Interviewer: The target is the type II secretion system pilot lipoprotein GspS-beta from Vibrio owensii.

Its sequence is: MARIQVISLLLLGATIQGCTAQSHYHQAITNQLAQNRSSLLIHDTQSLTGLNIIDSEVKDDTIQLTVQMPTLTESQAKTLPTSIAQAYCTQSDTLRLLNSGVRYHLSVLNQQLVPLTSFYVDSSQCP

The starting minibinder is: QELSREEKEEIIREALRRADELMEEIVEIIRRAGGGELSEEDRKYMYEAAAIAALLRVIAELYLQ

Backbone model:
């Protein structure tokens, strides 16, 4: 129990700072390292879980995820925006990010990499 | 193409296992920081890992239906 609460508090403290000349230099180095780390995350999640991560990027206040759900039906895809928003509002780590002004943009592709749905999740969708 | 019951059960099991692994990686990152500030690299990884763990749980729920 305490571990979950600690994770949530630390994620709330991880805000993106504004742009200054000094901050811009640190941002550039950090972005290069983050891109390498995101590639490892994409690689790690391409297992047989019904979810393949195609691309993952942080741009401004938006976390952009392009995912493939190869076994998802069209009917299931229609429920994704609601189901995912509910999950992100229920998981304390993502909820705290949403409440800090971060939003998620998800693009969901089928097995043939054809877009099924695309949507945003932000704090306005949380009760 | 429809999945068999056994294929759905495997996807559920693997999705939940991977979600647990991602949350454990987040806990380890926090433990390694020892109460200090997280690097920007670790923060971005935690943002993405938390989102992916939640997606894996949605996948598992969809297949339970």
């Amino acid at each position: 129990m305490a571990r979950i609460q600690v994770i949530s508090l630390l994620l709330l403290g991880a805000t993106i700072q504004g742009c200054t000349a000094q901050s811009h230099y640190h941002q550039a180095i950090t972005n290069q390292l983050a891109q390498n780390r995101s590639s490892l995350l994409i690689h790690d999640t391409q297992s047989l879980t019904g979810l393949n991560i195609i691309d993952s990027e942080v741009k401004d206040d938006t976390i952009q995820l392009t995912v493939q759900m190869p076994t998802l039906t069209e009917s299931q895809a229609k429920t994704l925006p609601t189901s995912i928003a509910q999950a992100y509002c229920t998981q304390s780590d993502t909820l705290r990010l949403l409440n800090s002004g971060v939003r998620y943009h998800l693009s969901v592709l089928n097995q043939q990499l054809v877009p099924l749905t695309s949507f945003y999740v932000d704090s306005s969708q949380c009760p | 193409q429809e999945l068999s019951r056994e294929e759905k059960e495997e996807i559920i099991r693997e999705a939940l296992r991977r979600a647990d692994e991602l949350m454990e990686e987040i806990v380890e990152i926090i433990r390694r920081a020892g109460g200090g500030e997280l690097s920007e690299e670790d923060r971005k990884y935690m943002y993405e890992a938390a989102a992916i763990a939640a997606l894996l749980r949605v996948i598992a729920e969809l297949y339970l239906q």

Designer: All the structures and binding effects here are predicted by computer, not measured in a laboratory.

Interviewer: The first step changes the binder with Y47I and L62H. Tyr47 rests against the target's Ile63 and Leu97, while Leu62 grazes the target around Leu72. Would this variant bind less well than the starting design?

Designer: Yes, far less well, by prediction. No reliable bound structure emerges, so contacts cannot show which change is responsible. The starting design remains our template, the best so far.

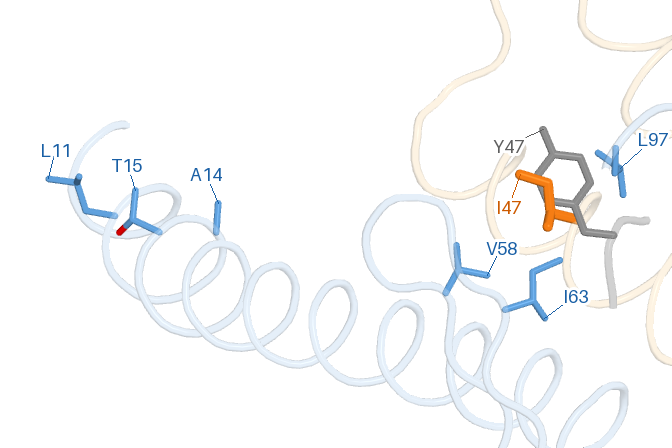
Y47I near target Val58, Ile63 and Leu97, with the old side chain gray, the new one orange and target residues blue. Throughout, dashed lines are the polar contacts of just the one model drawn; some don't hold up in repeat predictions, and the text doesn't count them.

Interviewer: Next are I11L and A51V. Ile11 skims the target's Leu48 loop; Ala51 touches target Tyr104 and makes a backbone hydrogen bond to Tyr88. Is this a stronger binder?

Designer: No, it is predicted to be much weaker, and its placement is uncertain. Valine may be too bulky beside those tyrosines, though I11L could contribute.

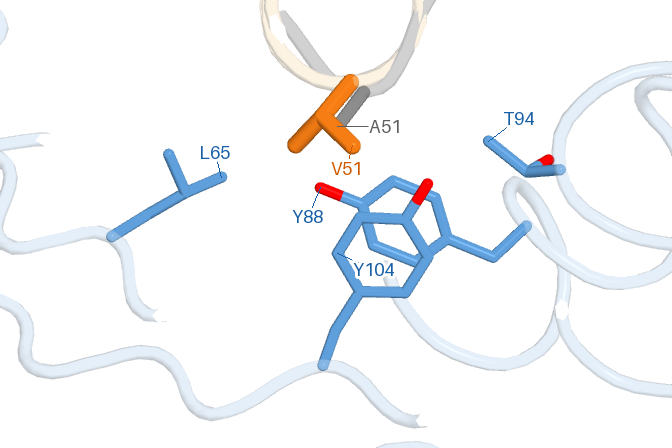
A51V overlaid on the earlier pose, near target Tyr88 and Tyr104.

Interviewer: Binder Ile29 brushes target Arg37, and Glu48 hydrogen-bonds to target Ser38 and Ser56 while touching Leu41. Do I29K and E48D leave binding intact?

Designer: No, they severely impair predicted binding, leaving no trustworthy pose. Aspartate may be too short to reach the serines, and the lysine might repel Arg37.

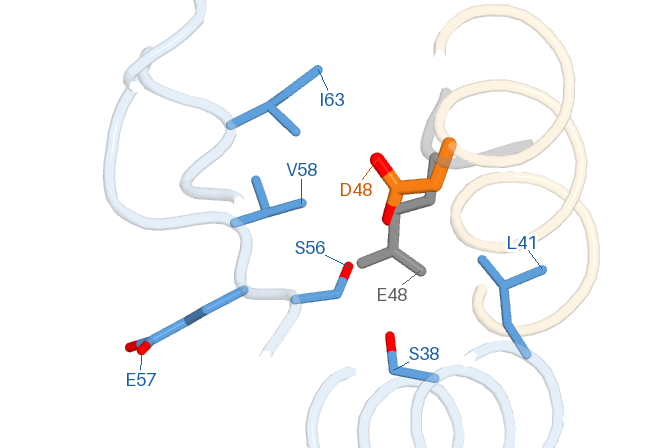
E48D overlaid on the earlier pose, near target Ser38, Leu41 and Ser56.

Interviewer: Binder Asp42 forms a salt bridge with target Arg37, and Ile52 sits against target Leu41 and Ile53. What is the expected affinity change for D42T with I52L?

Designer: A decrease, with the bound arrangement unresolved. Threonine cannot keep a salt bridge, and leucine branches differently from isoleucine; either could matter.

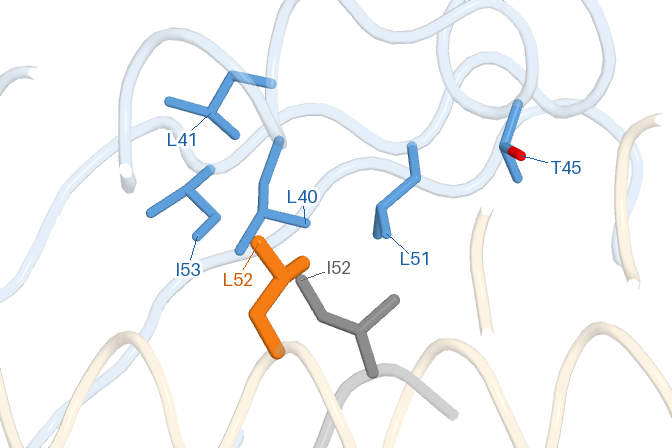
I52L near target Leu41, Leu51 and Ile53.

Interviewer: Binder Leu22 lightly touches target Leu41, and Tyr63 hydrogen-bonds to target Thr71, including its backbone. What do L22M and Y63T do to binding?

Designer: They weaken it in the prediction. There is no dependable structure to inspect, but threonine may fall short of Thr71. The methionine's share is unknown.

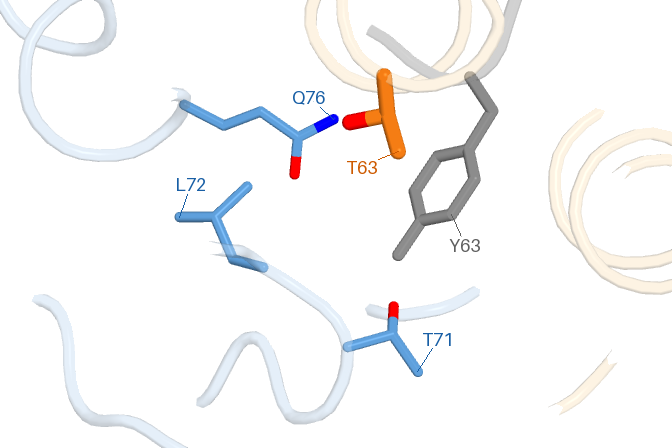
Y63T overlaid on the earlier pose, near target Thr71, Leu72 and Gln76.

Interviewer: Now I52S and L55I, in the binder's second helix. Ile52 meets target Leu41 and Ile53; Leu55 nestles among target Leu51, Ile84, Tyr88 and Leu106. Is this a weaker or stronger partner?

Designer: Much weaker, it appears from the modelling, with no convincing pose. Serine gives up hydrophobic surface and isoleucine moves bulk toward the backbone, so either may spoil the fit against this greasy patch.

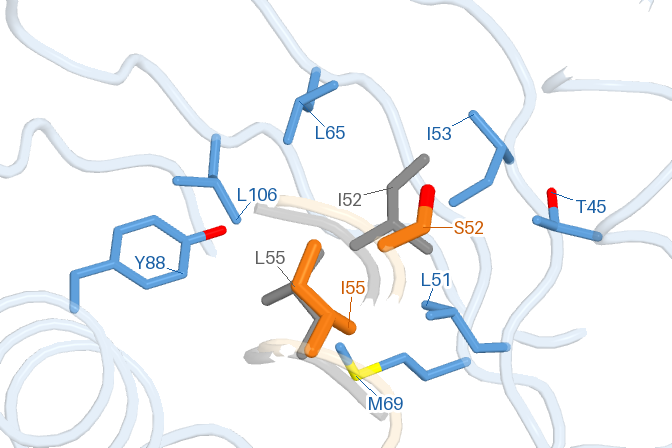
L55I and I52S overlaid on the earlier pose, near target Leu51, Ile53, Tyr88 and Leu106.

Interviewer: E48K alone replaces the binder glutamate that bonds to target Ser38 and Ser56. Would it bind less well than the template?

Designer: No, it is predicted to bind better. Lys48 keeps the Ser38 hydrogen bond and lies along target Leu41, Ser56, Glu57 and Val58. The binder shifts, losing Glu41's packing against target Arg37 and Lys44's against target Ala34. Lysine's long chain probably suits this strand, and its positive charge may be welcome near Glu57. E48K joins the template.

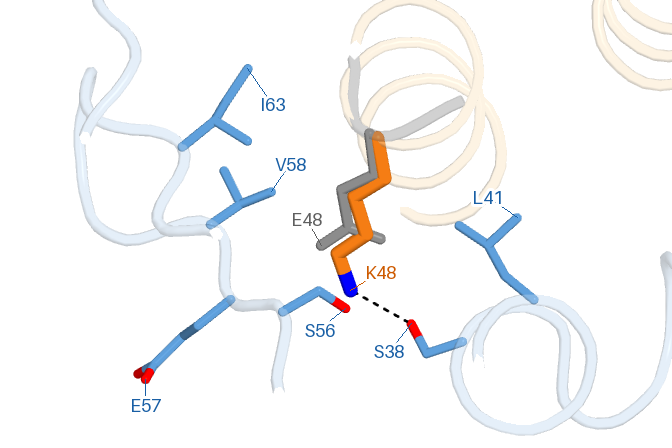
E48K, with the old binder overlaid on the new pose, near target Ser38, Ser56, Glu57 and Val58.

Interviewer: In the binder's first helix, Glu14 touches target Leu48, and Glu28 has no lasting contact. Is the variant with E14Y and E28R a stronger binder?

Designer: No, it is modelled as weaker. Tyr14 still meets Leu48, and Arg28 finds no steady partner. The pose moves, costing Tyr47 its backbone hydrogen bond to target Tyr104 and Lys48 its contact with target Leu41. Those distant losses may explain the decline.

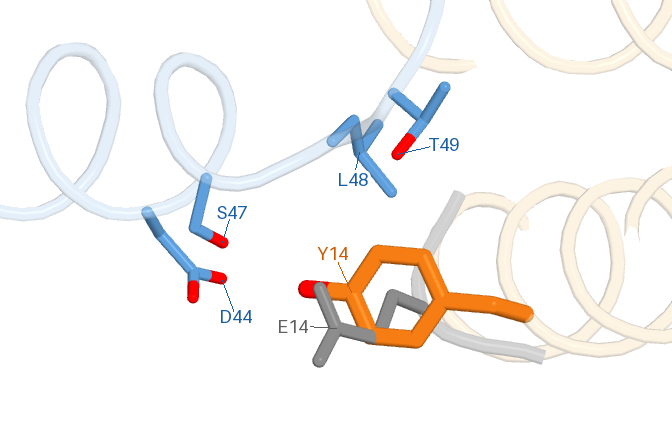
E14Y near target Asp44, Leu48 and Thr49.

Interviewer: Binder Glu41 now only grazes target Arg37. Does E41D leave binding intact?

Designer: Yes, predicted binding is essentially untouched. Asp41 brushes target Thr30 instead, suggesting a peripheral position. The template keeps glutamate.

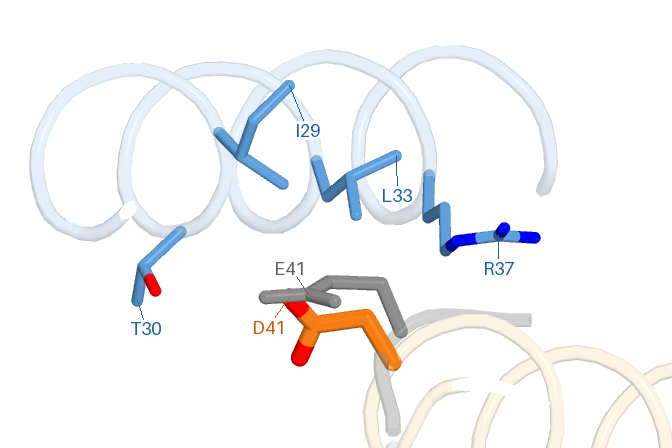
E41D near target Thr30 and Arg37.

Interviewer: Next, R32E with A51G. Binder Arg32 leans on target Leu33, close to the similarly charged Arg37. Binder Ala51 presses against target Tyr88 and Tyr104, with a backbone hydrogen bond to Tyr88. What is the expected affinity change?

Designer: A large increase. Glu32 scarcely reaches Leu33, but the repulsion with Arg37 is gone. Gly51 makes backbone hydrogen bonds to both tyrosines, perhaps because losing the methyl group lets the helix approach more closely. The credit cannot be divided, and both changes enter the template.

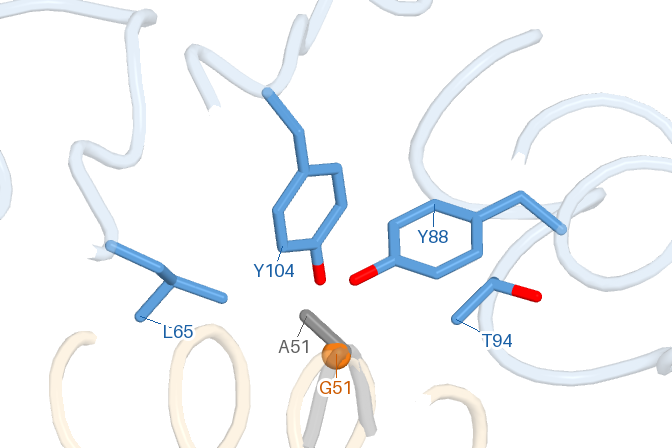
A51G near target Leu65, Tyr88 and Tyr104.

Interviewer: Ser39, in a binder loop, skims target Asn31, while Leu55 contacts target Ile84, Tyr88 and Leu106. What do S39N and L55F do to binding?

Designer: They are predicted to weaken it greatly. Asn39 has no stable contact. Phe55 keeps Ile84 and Leu106 and reaches target Leu51 and Val67, but loses Tyr88; binder Leu56 also leaves target Thr49. The ring may be too large to seat as leucine does, although its effect is not isolated.

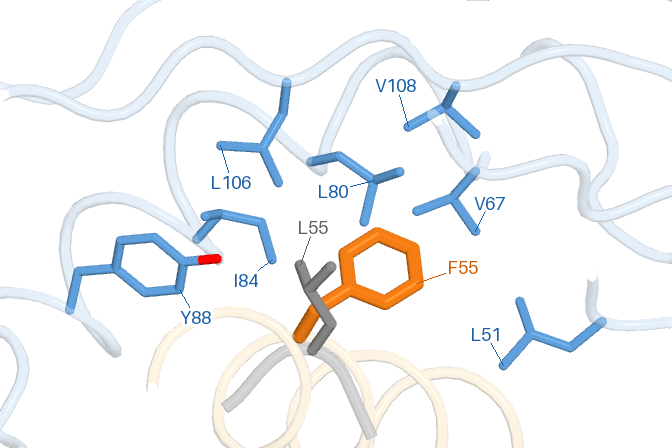
L55F among target Leu51, Val67, Ile84, Tyr88 and Leu106.

Interviewer: Binder Ala54 rests on target Tyr88, and Leu56 on target Thr49 and Leu51. Do A54K and L56I make a weaker or stronger partner?

Designer: Far weaker, the prediction suggests. Lys54 adds contacts with target Gln91 and Thr94 and a salt bridge to Asp93, but Ile56 only grazes target Thr45 and Leu51. The binder shifts: its Tyr47, Leu55 and Arg57 lose target Val58, Tyr88 and Gln91, respectively. A new salt bridge apparently cannot repay the disturbed packing.

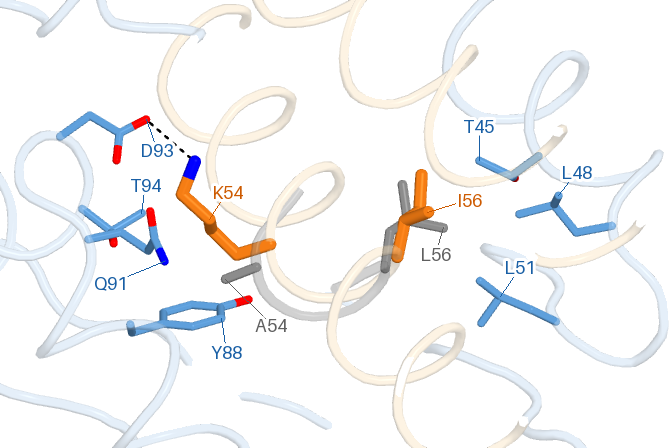
A54K and L56I near target Thr45, Leu51, Tyr88 and Asp93.

Interviewer: L56Y alone replaces that same leucine beside target Thr49 and Leu51. Would it bind less well than the template?

Designer: No, about as well, as computed. Tyr56 keeps both contacts, while binder Glu10 and Arg18 gain target Leu48 and His43, respectively. There seems to be room for a ring but no reward, so Leu56 stays.

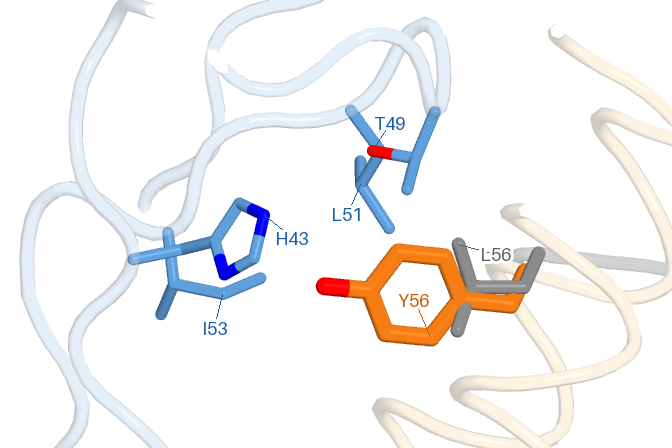
L56Y near target His43, Thr49 and Leu51.

Interviewer: Now E14S with Y47S. Binder Glu14 touches target Thr49; Tyr47 covers target Val58, Ile63 and Leu97 and makes a backbone hydrogen bond to Tyr104. Is this a stronger binder?

Designer: No, it is expected to bind about as well. Ser14 keeps Thr49, though binder Ile11 loses it. Ser47 retains Ile63 and the backbone bond, suggesting that the ring is dispensable in this setting. Neither change is kept.

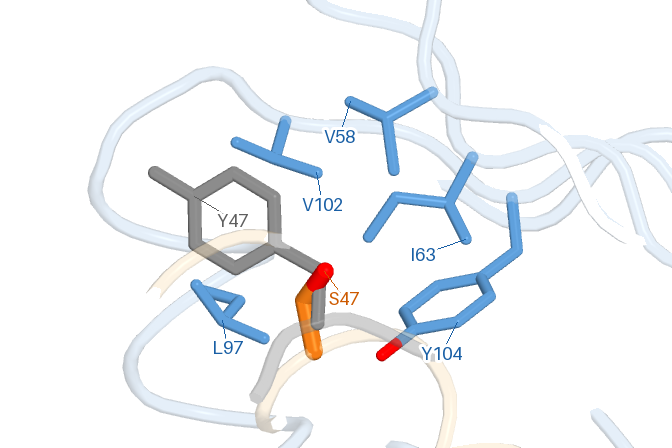
Y47S near target Val58, Ile63, Leu97 and Tyr104.

Interviewer: Binder Leu62 just reaches target Leu72 and Leu80. Does L62M leave binding intact?

Designer: Yes, it is essentially unchanged in the model. Met62 settles against target Leu72 and Gln76, but closer contact near this helix end seems to add little. The template stands.

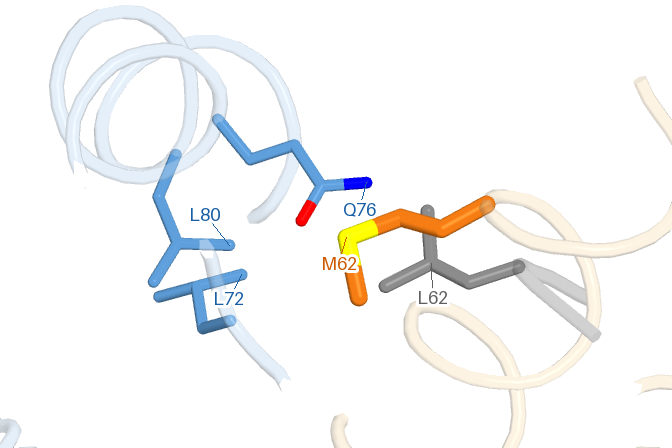
L62M near target Leu72, Gln76 and Leu80.

Interviewer: Binder Lys48 runs along target Ser56, Glu57 and Val58, and Leu56 meets target Thr49 and Leu51. What affinity change is expected for K48F with L56V?

Designer: A large decrease. Phe48 touches target Ser56 and Leu65, and Val56 moves to target Leu41. In the shifted pose, the binder gains contacts at target Leu48 and Arg37 but loses others at Thr49, Val58 and Asp93. A rigid ring may substitute poorly for lysine, or valine may be too short for leucine's role.

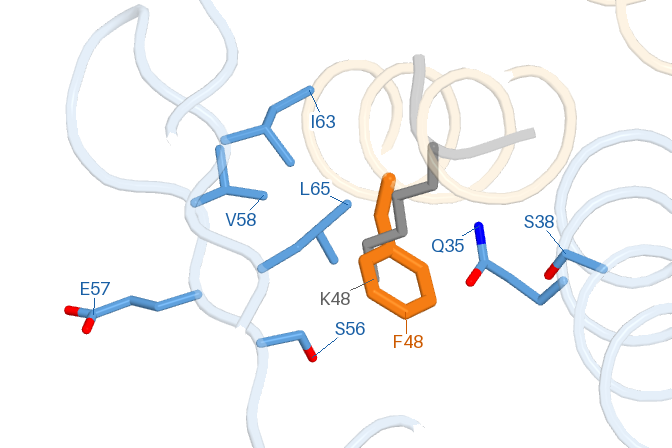
K48F near target Ser56, Glu57, Val58 and Leu65.

Interviewer: Binder Ile59 sits against target Gly50, Leu51 and Met69, and Tyr63 hydrogen-bonds to target Thr71. What do I59V and Y63E do to binding?

Designer: They strengthen predicted binding. Val59 keeps Gly50 and Leu51, and Glu63 preserves the Thr71 bond. Binder Arg18 gains a hydrogen bond to the backbone of target Leu51, while Leu56 loses target Thr49. The smaller side chains may help the binder settle against these loops, though neither is tested alone. Both join the template.

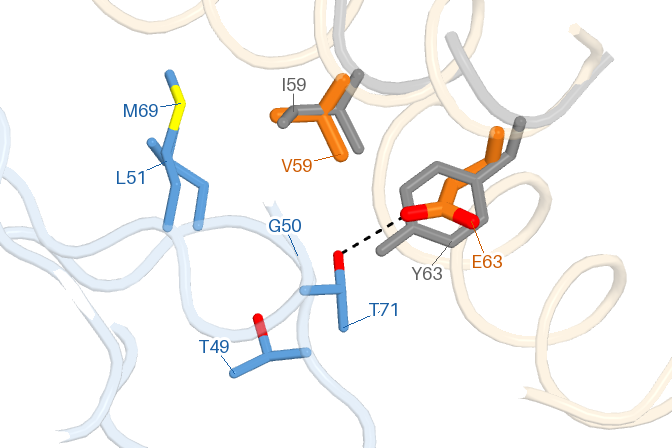
I59V and Y63E near target Gly50, Leu51, Met69 and Thr71.

Interviewer: Binder Gln1 brushes target Thr73. Tyr45 lies against target Arg37 and Leu41 and hydrogen-bonds to the Arg37 backbone. Do Q1L and Y45E make a weaker or stronger partner?

Designer: Much weaker, by prediction. Neither new residue holds a contact, and the binder moves. It picks up target Ile29, Leu48 and Asp93, but its Leu3, Arg18 and Glu25 lose their contacts with target Thr71, Leu51 and Arg37, respectively. Losing the tyrosine is a plausible cause, though Q1L cannot be excluded. The template is unchanged.

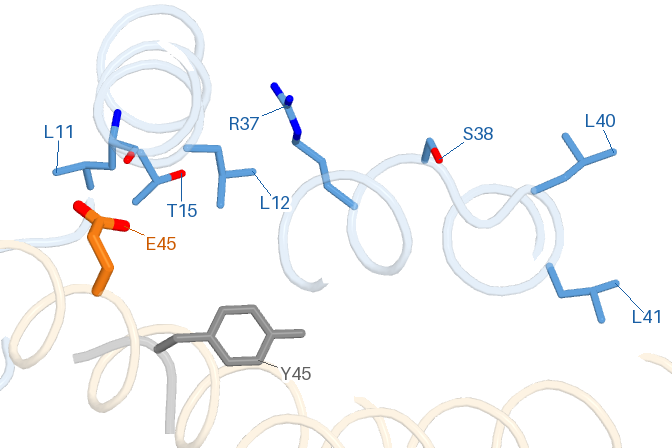
Y45E near target Arg37, Ser38 and Leu41.

Interviewer: Which design is best overall?

Designer: The one carrying R32E, E48K, A51G, I59V and Y63E. It is predicted to bind far better than the start, with a confidently modelled interface in which Glu32 forms a salt bridge with target Arg37.

Its sequence is: QELSREEKEEIIREALRRADELMEEIVEIIREAGGGELSEEDRKYMYKAAGIAALLRVVAELELQ

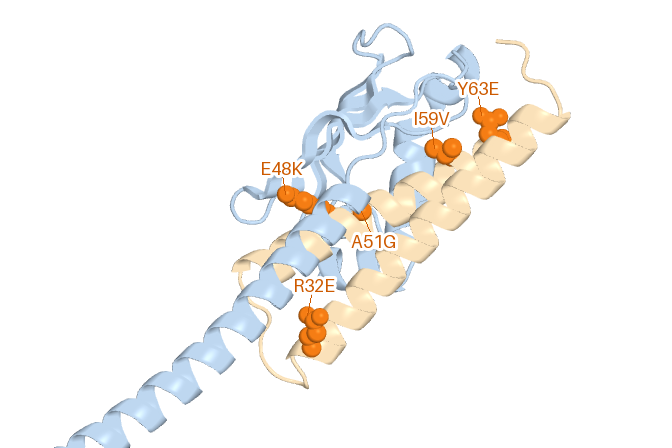
The final complex, with the target pale blue, the binder pale orange and side chains that differ from the start as orange spheres.

Interviewer: What does this target want from a binder?

Designer: The predictions favor a closely fitting hydrophobic face on the second helix: Ile52 against target Ile53 and Leu65, Leu55 among target Ile84, Tyr88 and Leu106, and leucine or tyrosine at 56 plus valine at 59 against target Leu51. Beside target Tyr88, they favor small residues, glycine at 51 and alanine at 54.

Around that face, they favor a long, flexible lysine at 48, the only gain traced to a single change. Target Arg37 appears to suit a tyrosine at binder position 45 and a negative charge at 32, while position 63 seems to need a polar side chain long enough to reach target Thr71. Binder positions 41, 47 and 62 tolerate some substitutions.

They argue against extra bulk at 51 or 54, reshaping 52 or 55, isoleucine or valine at 56, aspartate or phenylalanine at 48, and glutamate at 45. Those warnings all come from paired changes, so each is tentative. Added contacts do not reliably improve predicted binding, especially when they displace the packing already there.